Student: The target is arsenate reductase from Flavobacterium, an enzyme that reduces arsenate to arsenite. Its sequence, possibly one domain of the whole protein, is: MEFLYLSTCSTCKRIMQLLPKHKDLNFRDVKVNPLSLEEVRQLAALSGSFTALINKRSQQFKISGISSKDLTEAQSEQLLVTHYSYLARPILVIDSHIYIGNSSSTVAAMVNKLT
Student: The binder is a 71-residue miniprotein, and the starting design reads: SEELIEKYEKIVSREFRKALSIVENIIALLHKDGIVSEEQAKQLLSDKTDDLVEMFNNLLNEVIEAIEANQ

Predicted complex (target, then binder):
Amino acid sequence: MEFLYLSTCSTCKRIMQLLPKHKDLNFRDVKVNPLSLEEVRQLAALSGSFTALINKRSQQFKISGISSKDLTEAQSEQLLVTHYSYLARPILVIDSHIYIGNSSSTVAAMVNKLT
Amino acid sequence: SEELIEKYEKIVSREFRKALSIVENIIALLHKDGIVSEEQAKQLLSDKTDDLVEMFNNLLNEVIEAIEANQ
């Protein structure tokens, strides 16, 4: 099981402090250790789409010139391997379940799953 | 509210573009004055763009949290 985050993301670090301790939970800084194409494809299989993995509010996405309404699955797959700031974060992957983002309901689900 | 979040998302993006333009202008002057090569300028701009993206993404998260807390 793995928690994907960015060490410069203050919200990610706050959420990490809320998680129950679990000996098998690995933390991965995606700036330091970027996702491979195969890993992005594995995440998309769990989420149901590559676009679900895109942080559309990221300034990185805003400067791409791609409209969020015109974003295709193929474009999303390509962006996710181009730069770490395209990835929605945090992401918890456990037992074939995926939890994406920093909303209070998502964070509560992460905590519950690890309890 | 979603309308208020969209408003401030646009504000943050606008201010991000201003900050990036300031950084670009300084790096362009360094290159024009021969202090850095074109390749050094591209690398410096790439690094500083990443820093600004991270800073403004953090700012936007805090803005959204503040809006949601005042529901």
């Amino acid at each position: 099981m793995e928690f994907l985050y960015l060490s410069t993301c203050s919200t990610c670090k706050r959420i990490m402090q809320l998680l129950p301790k679990h000996k098998d939970l690995n933390f991965r800084d995606v700036k330091v250790n970027p996702l491979s194409l195969e890993e992005v494809r594995q995440l998309a299989a769990l989420s149901g789409s590559f676009t679900a993995l895109i942080n559309k509010r990221s300034q990185q996405f805003k400067i791409s010139g791609i409209s969020s309404k015109d974003l295709t699955e193929a474009q999303s797959e390509q962006l996710l391997v181009t730069h770490y700031s395209y990835l929605a974060r945090p992401i918890l992957v456990i037992d074939s379940h995926i939890y994406i983002g920093n909303s209070s309901s998502t964070v509560a689900a992460m905590v519950n799953k690890l309890t | 509210s979603e309308e208020l979040i969209e408003k401030y998302e646009k504000i943050v993006s606008r201010e991000f573009r201003k900050a990036l333009s300031i950084v670009e202008n300084i790096i362009a002057l360094l290159h024009k004055d021969g202090i850095v090569s074109e390749e050094q300028a591209k690398q410096l701009l790439s690094d500083k763009t990443d820093d600004l993206v991270e800073m403004f993404n953090n700012l936007l998260n805090e803005v959204i949290e503040a809006i949601e807390a005042n529901q």
Student: How does it sit on the target?

Tutor: Two binder helices lie against the target. On helix 1, E9 forms salt bridges with the target's R57 and K62, and F16 packs against Q59 and I63. Helix 2 supplies most of the rest. Its E54 hydrogen-bonds to the target's T8 and Y84 and pairs with K31, D50 reaches H83, and N57 and N58 hydrogen-bond to S58 and to backbone at T8, Q59 and S10. V53 and F56 cover Q59, L60 and I64 rest on R57, and E62 and E65 pair with R14. Keep in mind that the structures and binding effects discussed here are all computed predictions; none has been measured.

Student: Suppose F16Y/F56N/E65N were introduced into the binder. What would happen to its binding?

Tutor: It would probably weaken a great deal, so the starting design remains the working design. F16 and F56 both pack on the target's Q59, and F16 also covers I63. E65 hydrogen-bonds to T11 and pairs with R14. The model gives no reliable placement for the three new side chains, so their contacts can't be read. Asparagine has no charge to offer R14, which may contribute, but with three substitutions made together the blame can't be assigned to any one.

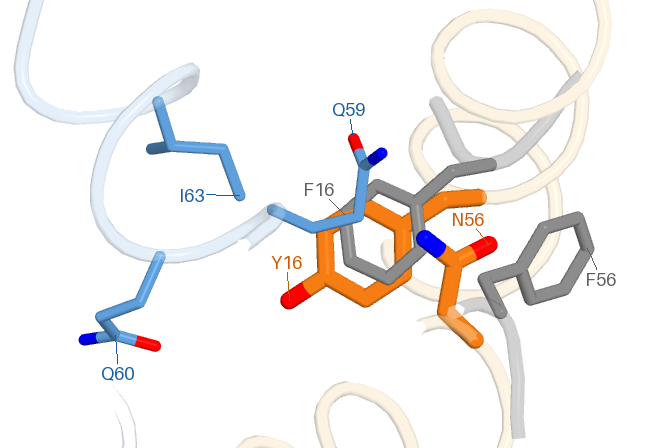
F16Y and F56N near the target's Q59, Q60 and I63, with old side chains in gray, new ones in orange and target residues in blue. Only one of the repeated predictions is pictured each time, with dashes for its possible hydrogen bonds; the text goes by what most predictions agree on, which may be fewer bonds.

Student: With S13Q/F16Y/D50Y, is binding to the target tightened or loosened?

Tutor: Loosened, by the look of the prediction, and by a wide margin; the working design stays put. S13 only grazes the target's Q59 and K62 from helix 1, F16 packs on Q59 and I63, and D50 on helix 2 hydrogen-bonds to H83. Again the new side chains have no dependable modelled position. Tyrosine at 50 removes a negative charge beside a histidine, which may hurt, but this step doesn't separate that from the other two changes. F16Y has now appeared in two poor combinations, which raises suspicion without proving anything.

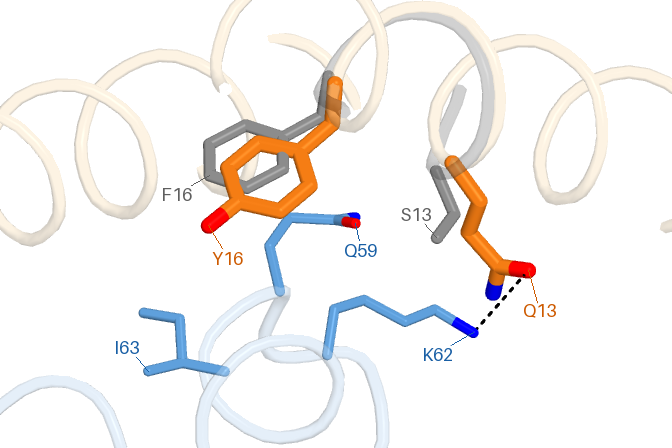
S13Q and F16Y, shown with the target's Q59, K62 and I63.

Student: Can you tell me whether binding to the target gets worse or better with the R17M variant?

Tutor: Most likely neither, so R17 stays. This helix 1 arginine makes only slight contact with the target's K62, and methionine makes no lasting contact at all. E9 also stops packing on K62, though its salt bridges remain. Arginine and lysine are both positive, so there is probably little attraction here to lose.

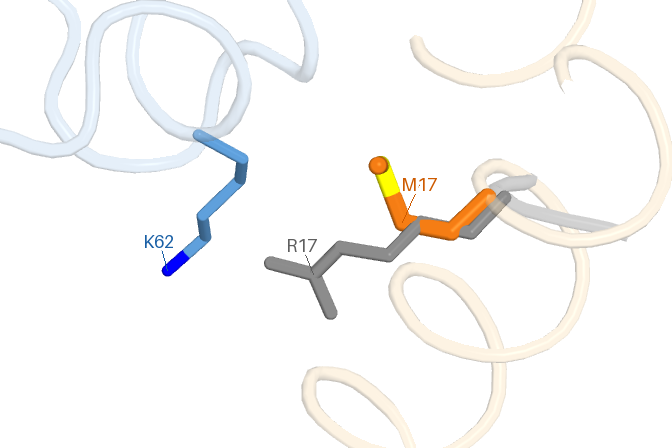
R17M beside the target's K62.

Student: Is complex formation with the target favoured or disfavoured by E2D?

Tutor: Neither; formation is predicted to be about the same, and E2 is kept. Position 2 is near the start of helix 1, and neither acid holds a steady contact with the target. The substitution also keeps the negative charge, so a flat result is unsurprising.

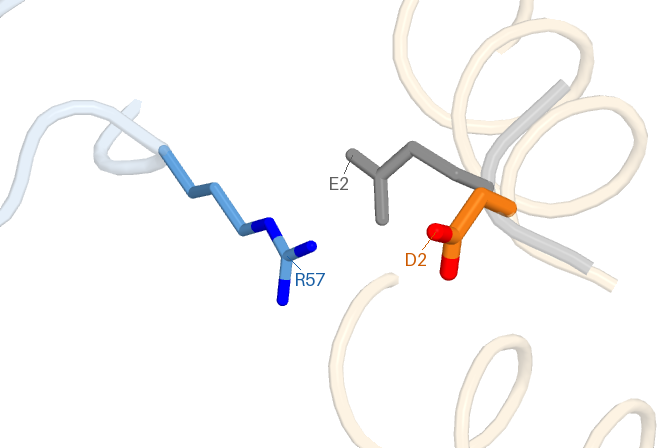
E2D, with the target's R57 drawn nearby.

Student: Assess whether the L60F variant is likely to gain or lose affinity for the target.

Tutor: Likely to lose affinity, so L60 stays in the working design. Leucine 60, on helix 2, packs on the target's R57, and phenylalanine does too. The difference lies in its neighbours: F56 no longer packs on Q59, and I64 comes off R57. The larger ring may crowd a spot that leucine fills comfortably.

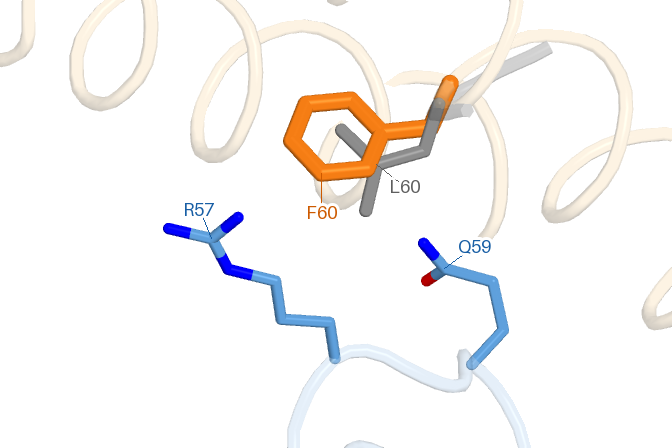
L60F, with the target's R57 and Q59.

Student: Suppose L60Y were introduced instead. What would happen to binding?

Tutor: It would probably weaken, and much more severely than a plain loss; L60 remains. Tyrosine still packs on the target's R57, but the contacts of F56 with Q59 and of I64 with R57 disappear again, and this time E9 also stops packing on R57. Both aromatic replacements keep the direct contact and lose the surrounding ones, which fits the idea that bulk is the problem here.

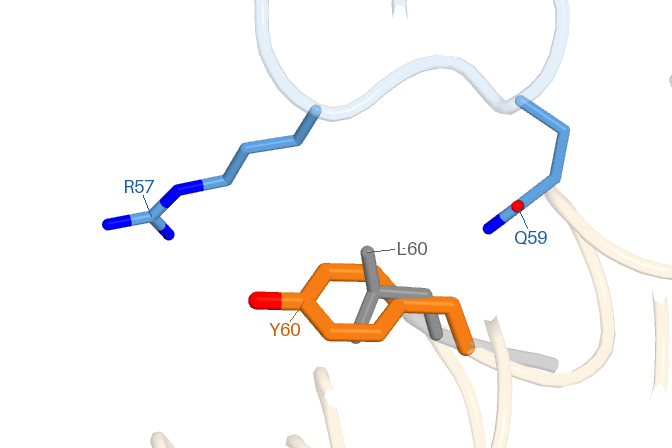
L60Y, with the target's R57 and Q59.

Student: With E9D, is binding to the target tightened or loosened?

Tutor: Tightened, according to the prediction, and D9 enters the working design. Glutamate 9 packs on the target's R57 and K62 and forms salt bridges with both. Aspartate, one carbon shorter, keeps only the salt bridge with K62. On contacts alone that looks like a loss, so the list doesn't explain the gain. It does show that more contacts need not mean a better predicted binder.

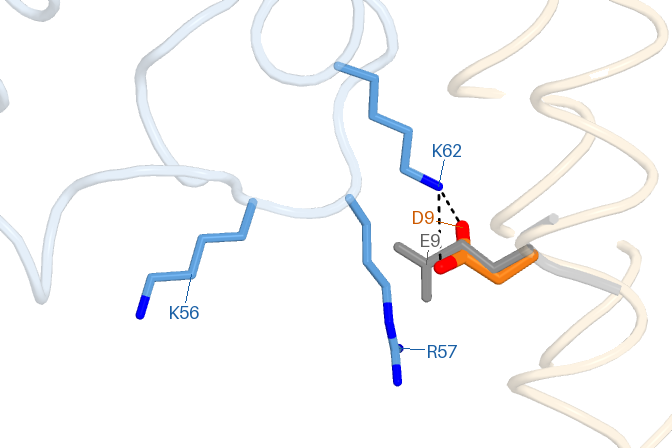
E9D, with the target's K56, R57 and K62.

Student: Can you tell me whether E2W makes binding to the target worse or better?

Tutor: Most likely neither, and E2 is retained. In the working design, E2 just grazes the target's R57, while tryptophan finds no steady contact. D9 gains a salt bridge with R57, yet the overall prediction hardly moves. Like E2D, this suggests that position 2 has little influence.

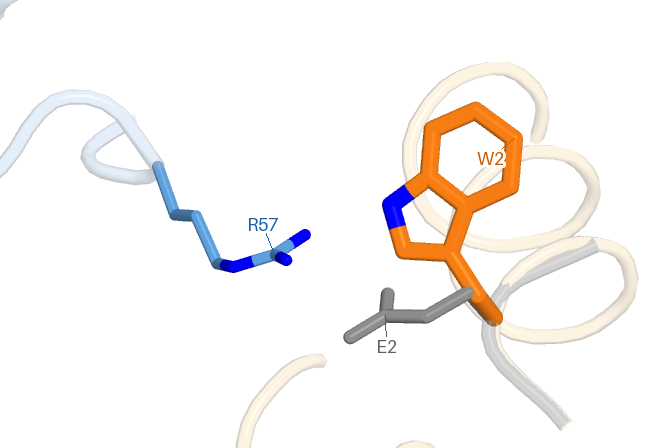
E2W, with the target's R57.

Student: Is complex formation with the target favoured or disfavoured by S13H?

Tutor: Neither; formation is predicted to be essentially unaffected, so S13 stays. The small serine only grazes the target's Q59 and K62. Histidine, being larger, hydrogen-bonds to Q59 and packs on K62. Over on helix 2, however, E54 stops packing on Y84. The new contacts may be offset by that loss, though the balance is uncertain.

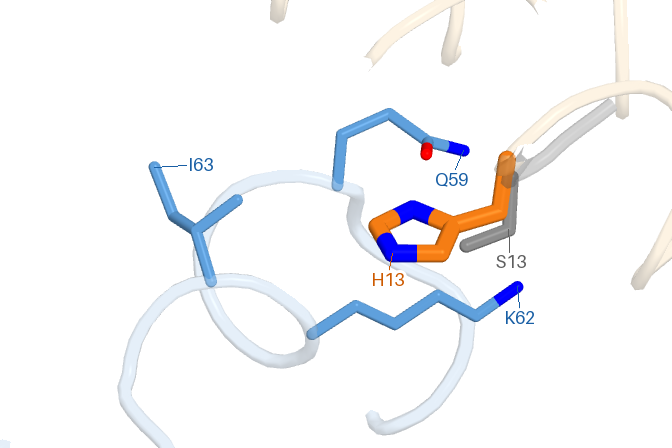
S13H, with the target's Q59, K62 and I63.

Student: Assess whether the E54L variant is likely to gain or lose affinity for the target.

Tutor: Likely to lose a great deal of it, so E54 is kept. On helix 2, this glutamate hydrogen-bonds to the target's T8 and Y84, packs on both, and forms a salt bridge with K31. Leucine keeps only the packing on Y84, and N58 loses its hydrogen bond to the backbone of S10. An uncharged, greasy side chain can't replace an acid facing a lysine, which is the likely reason.

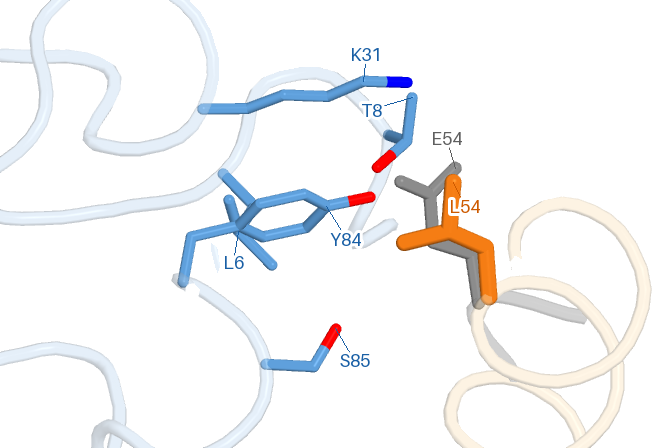
E54L, with the target's L6, T8, K31, Y84 and S85.

Student: Suppose E54I were introduced into the binder. Would a differently shaped greasy residue change anything?

Tutor: Binding would probably weaken, again by a large amount, and E54 stays. Isoleucine packs on the target's T8 but loses the Y84 contacts, the hydrogen bond to T8 and the salt bridge with K31. Leucine and isoleucine touch different neighbours and fare similarly, so the missing charge and polarity seem to matter more than the shape.

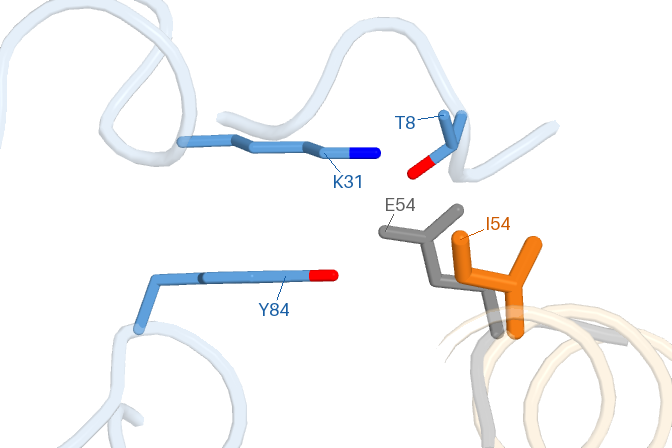
E54I, with the target's T8, K31 and Y84.

Student: With F16L, is binding to the target tightened or loosened?

Tutor: Loosened, and strongly, in the prediction; F16 remains. Leucine still packs on the target's Q59 and I63. Around it, S13 gains a hydrogen bond to Q59 and packing on K62, and T49 packs on I63. Against that, D9 loses its salt bridge with K62 and F56 leaves Q59. Losing the broad aromatic ring may unsettle this region, but the mixed contacts don't fully account for so large a drop.

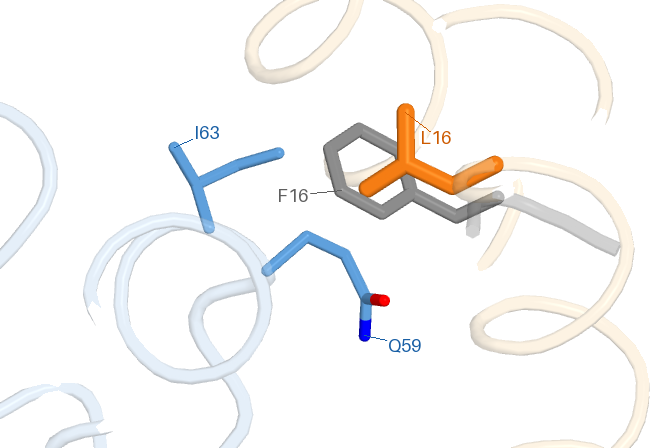
F16L, with the target's Q59 and I63.

Student: Can you tell me whether binding to the target gets worse or better with the N61D variant?

Tutor: Better, most likely, and D61 joins D9 in the working design. Asparagine 61, on helix 2, only brushes the target's T11 and N102. Aspartate packs on T11, hydrogen-bonds to N102 and forms a salt bridge with R89. The added negative charge near a positive arginine is a plausible reason.

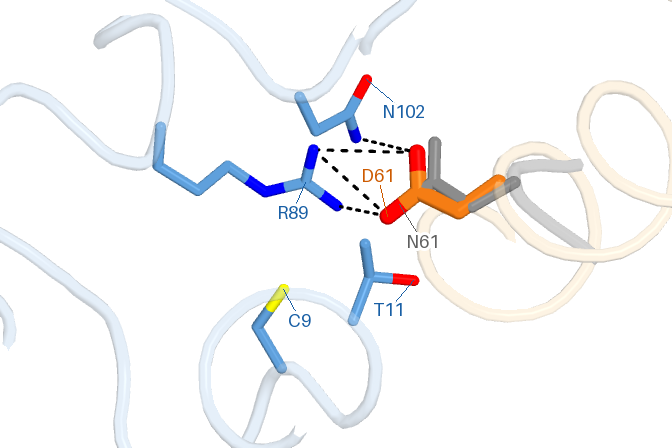
N61D, with the target's C9, T11, R89 and N102.

Student: Is complex formation with the target favoured or disfavoured by I64A?

Tutor: Disfavoured, the model predicts, so I64 stays. Isoleucine packs on the target's R57 from helix 2; alanine merely grazes it. The smaller side chain probably leaves too little greasy surface to cover the arginine.

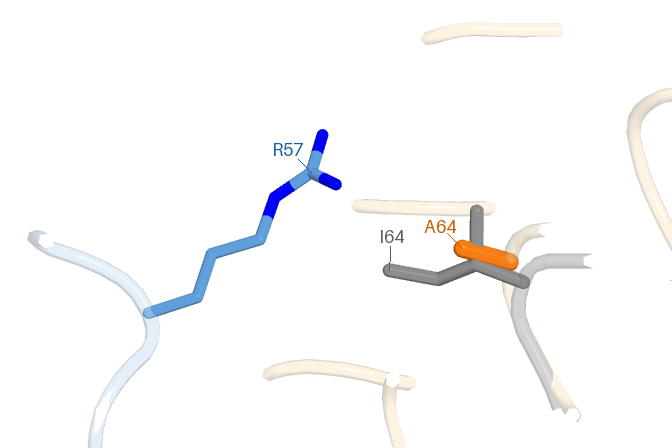
I64A, with the target's R57.

Student: Assess whether D9E, returning glutamate to position 9, is likely to gain or lose affinity for the target.

Tutor: Likely to lose affinity, and heavily; D9 is kept. Glutamate regains packing and salt bridges with both R57 and K62 of the target, and E62 gains a hydrogen bond to S10. Meanwhile D61 loses its packing on T11 and its hydrogen bond to N102. Those losses may contribute, but the direct contacts at position 9 still point the other way. What is consistent is the preference: aspartate is favoured over glutamate in both comparisons.

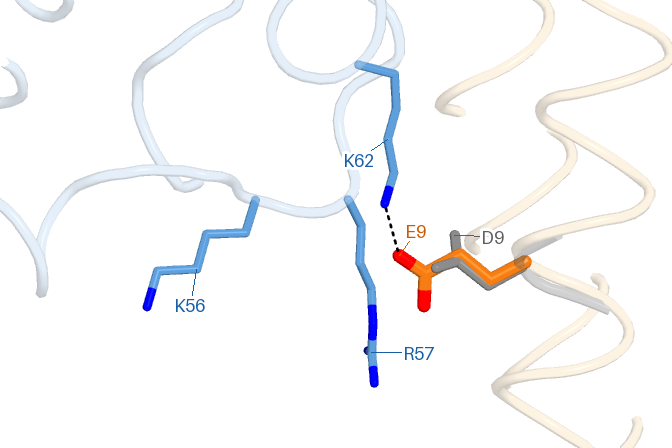
D9E, with the target's K56, R57 and K62.

Student: Suppose S13N/M55K/N57D were introduced into the binder. What would happen to its binding?

Tutor: It would likely improve, and all three substitutions enter the working design. On helix 1, S13 only grazes the target, whereas N13 hydrogen-bonds to Q59 and packs on K62. On helix 2, position 55 has no steady contact before or after. D57 keeps N57's contacts with S58 and the backbone of Q59 and adds a salt bridge with R89. D61 gives up its own salt bridge with R89, and E54 stops packing on Y84. The extra negative charge near R89 may help, but the three changes come together, so none can claim the gain.

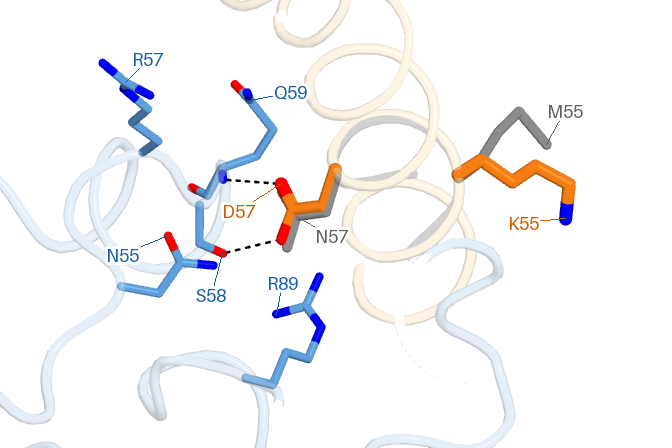
M55K and N57D, with the target's N55, R57, S58, Q59 and R89.

Student: Which design is the overall best, then?

Tutor: The one carrying E9D, S13N, M55K, N57D and N61D, which is predicted to bind far better than the starting design: SEELIEKYDKIVNREFRKALSIVENIIALLHKDGIVSEEQAKQLLSDKTDDLVEKFDNLLDEVIEAIEANQ

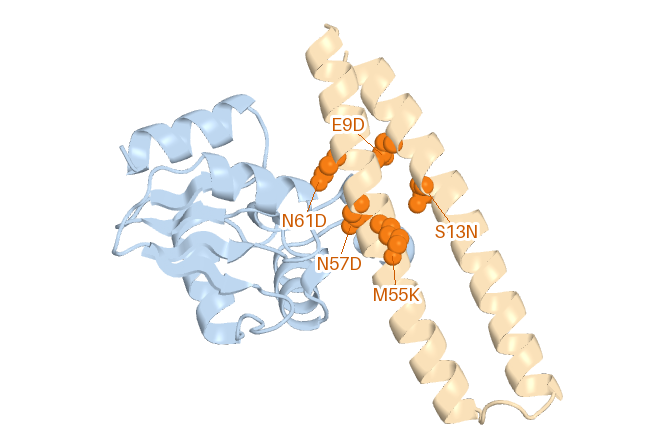
The whole final complex, with the target in pale blue, the binder in pale orange and the side chains that differ from the start as orange spheres.

Student: What does this target want from a binder?

Tutor: The predictions favour acids placed to meet its positive residues. Position 54 needs glutamate, near the target's K31, T8 and Y84; leucine and isoleucine both fail badly there. Position 9 prefers aspartate to glutamate near K62, for reasons the contacts leave open. Aspartate at 61 beats asparagine near T11, R89 and N102, and aspartate at 57 may help by meeting R89, though it is tested only in company.

The greasy positions need the right size. Phenylalanine at 16 suits Q59 and I63 better than leucine, while tyrosine there is untested alone. Leucine at 60 and isoleucine at 64 suit R57; avoid aromatic rings at 60 and trimming 64 to alanine.

Other lessons are looser. Asparagine at 13 arrives within a favourable combination, histidine there changes little, and glutamine appears only in a poor one. Keeping D50, F56 and E65 is prudent, since they are replaced only in poor combinations. Positions 2 and 17 tolerate the changes tried. Above all, don't just count contacts: position 9 shows that a side chain touching more of the target can still be predicted to bind less well.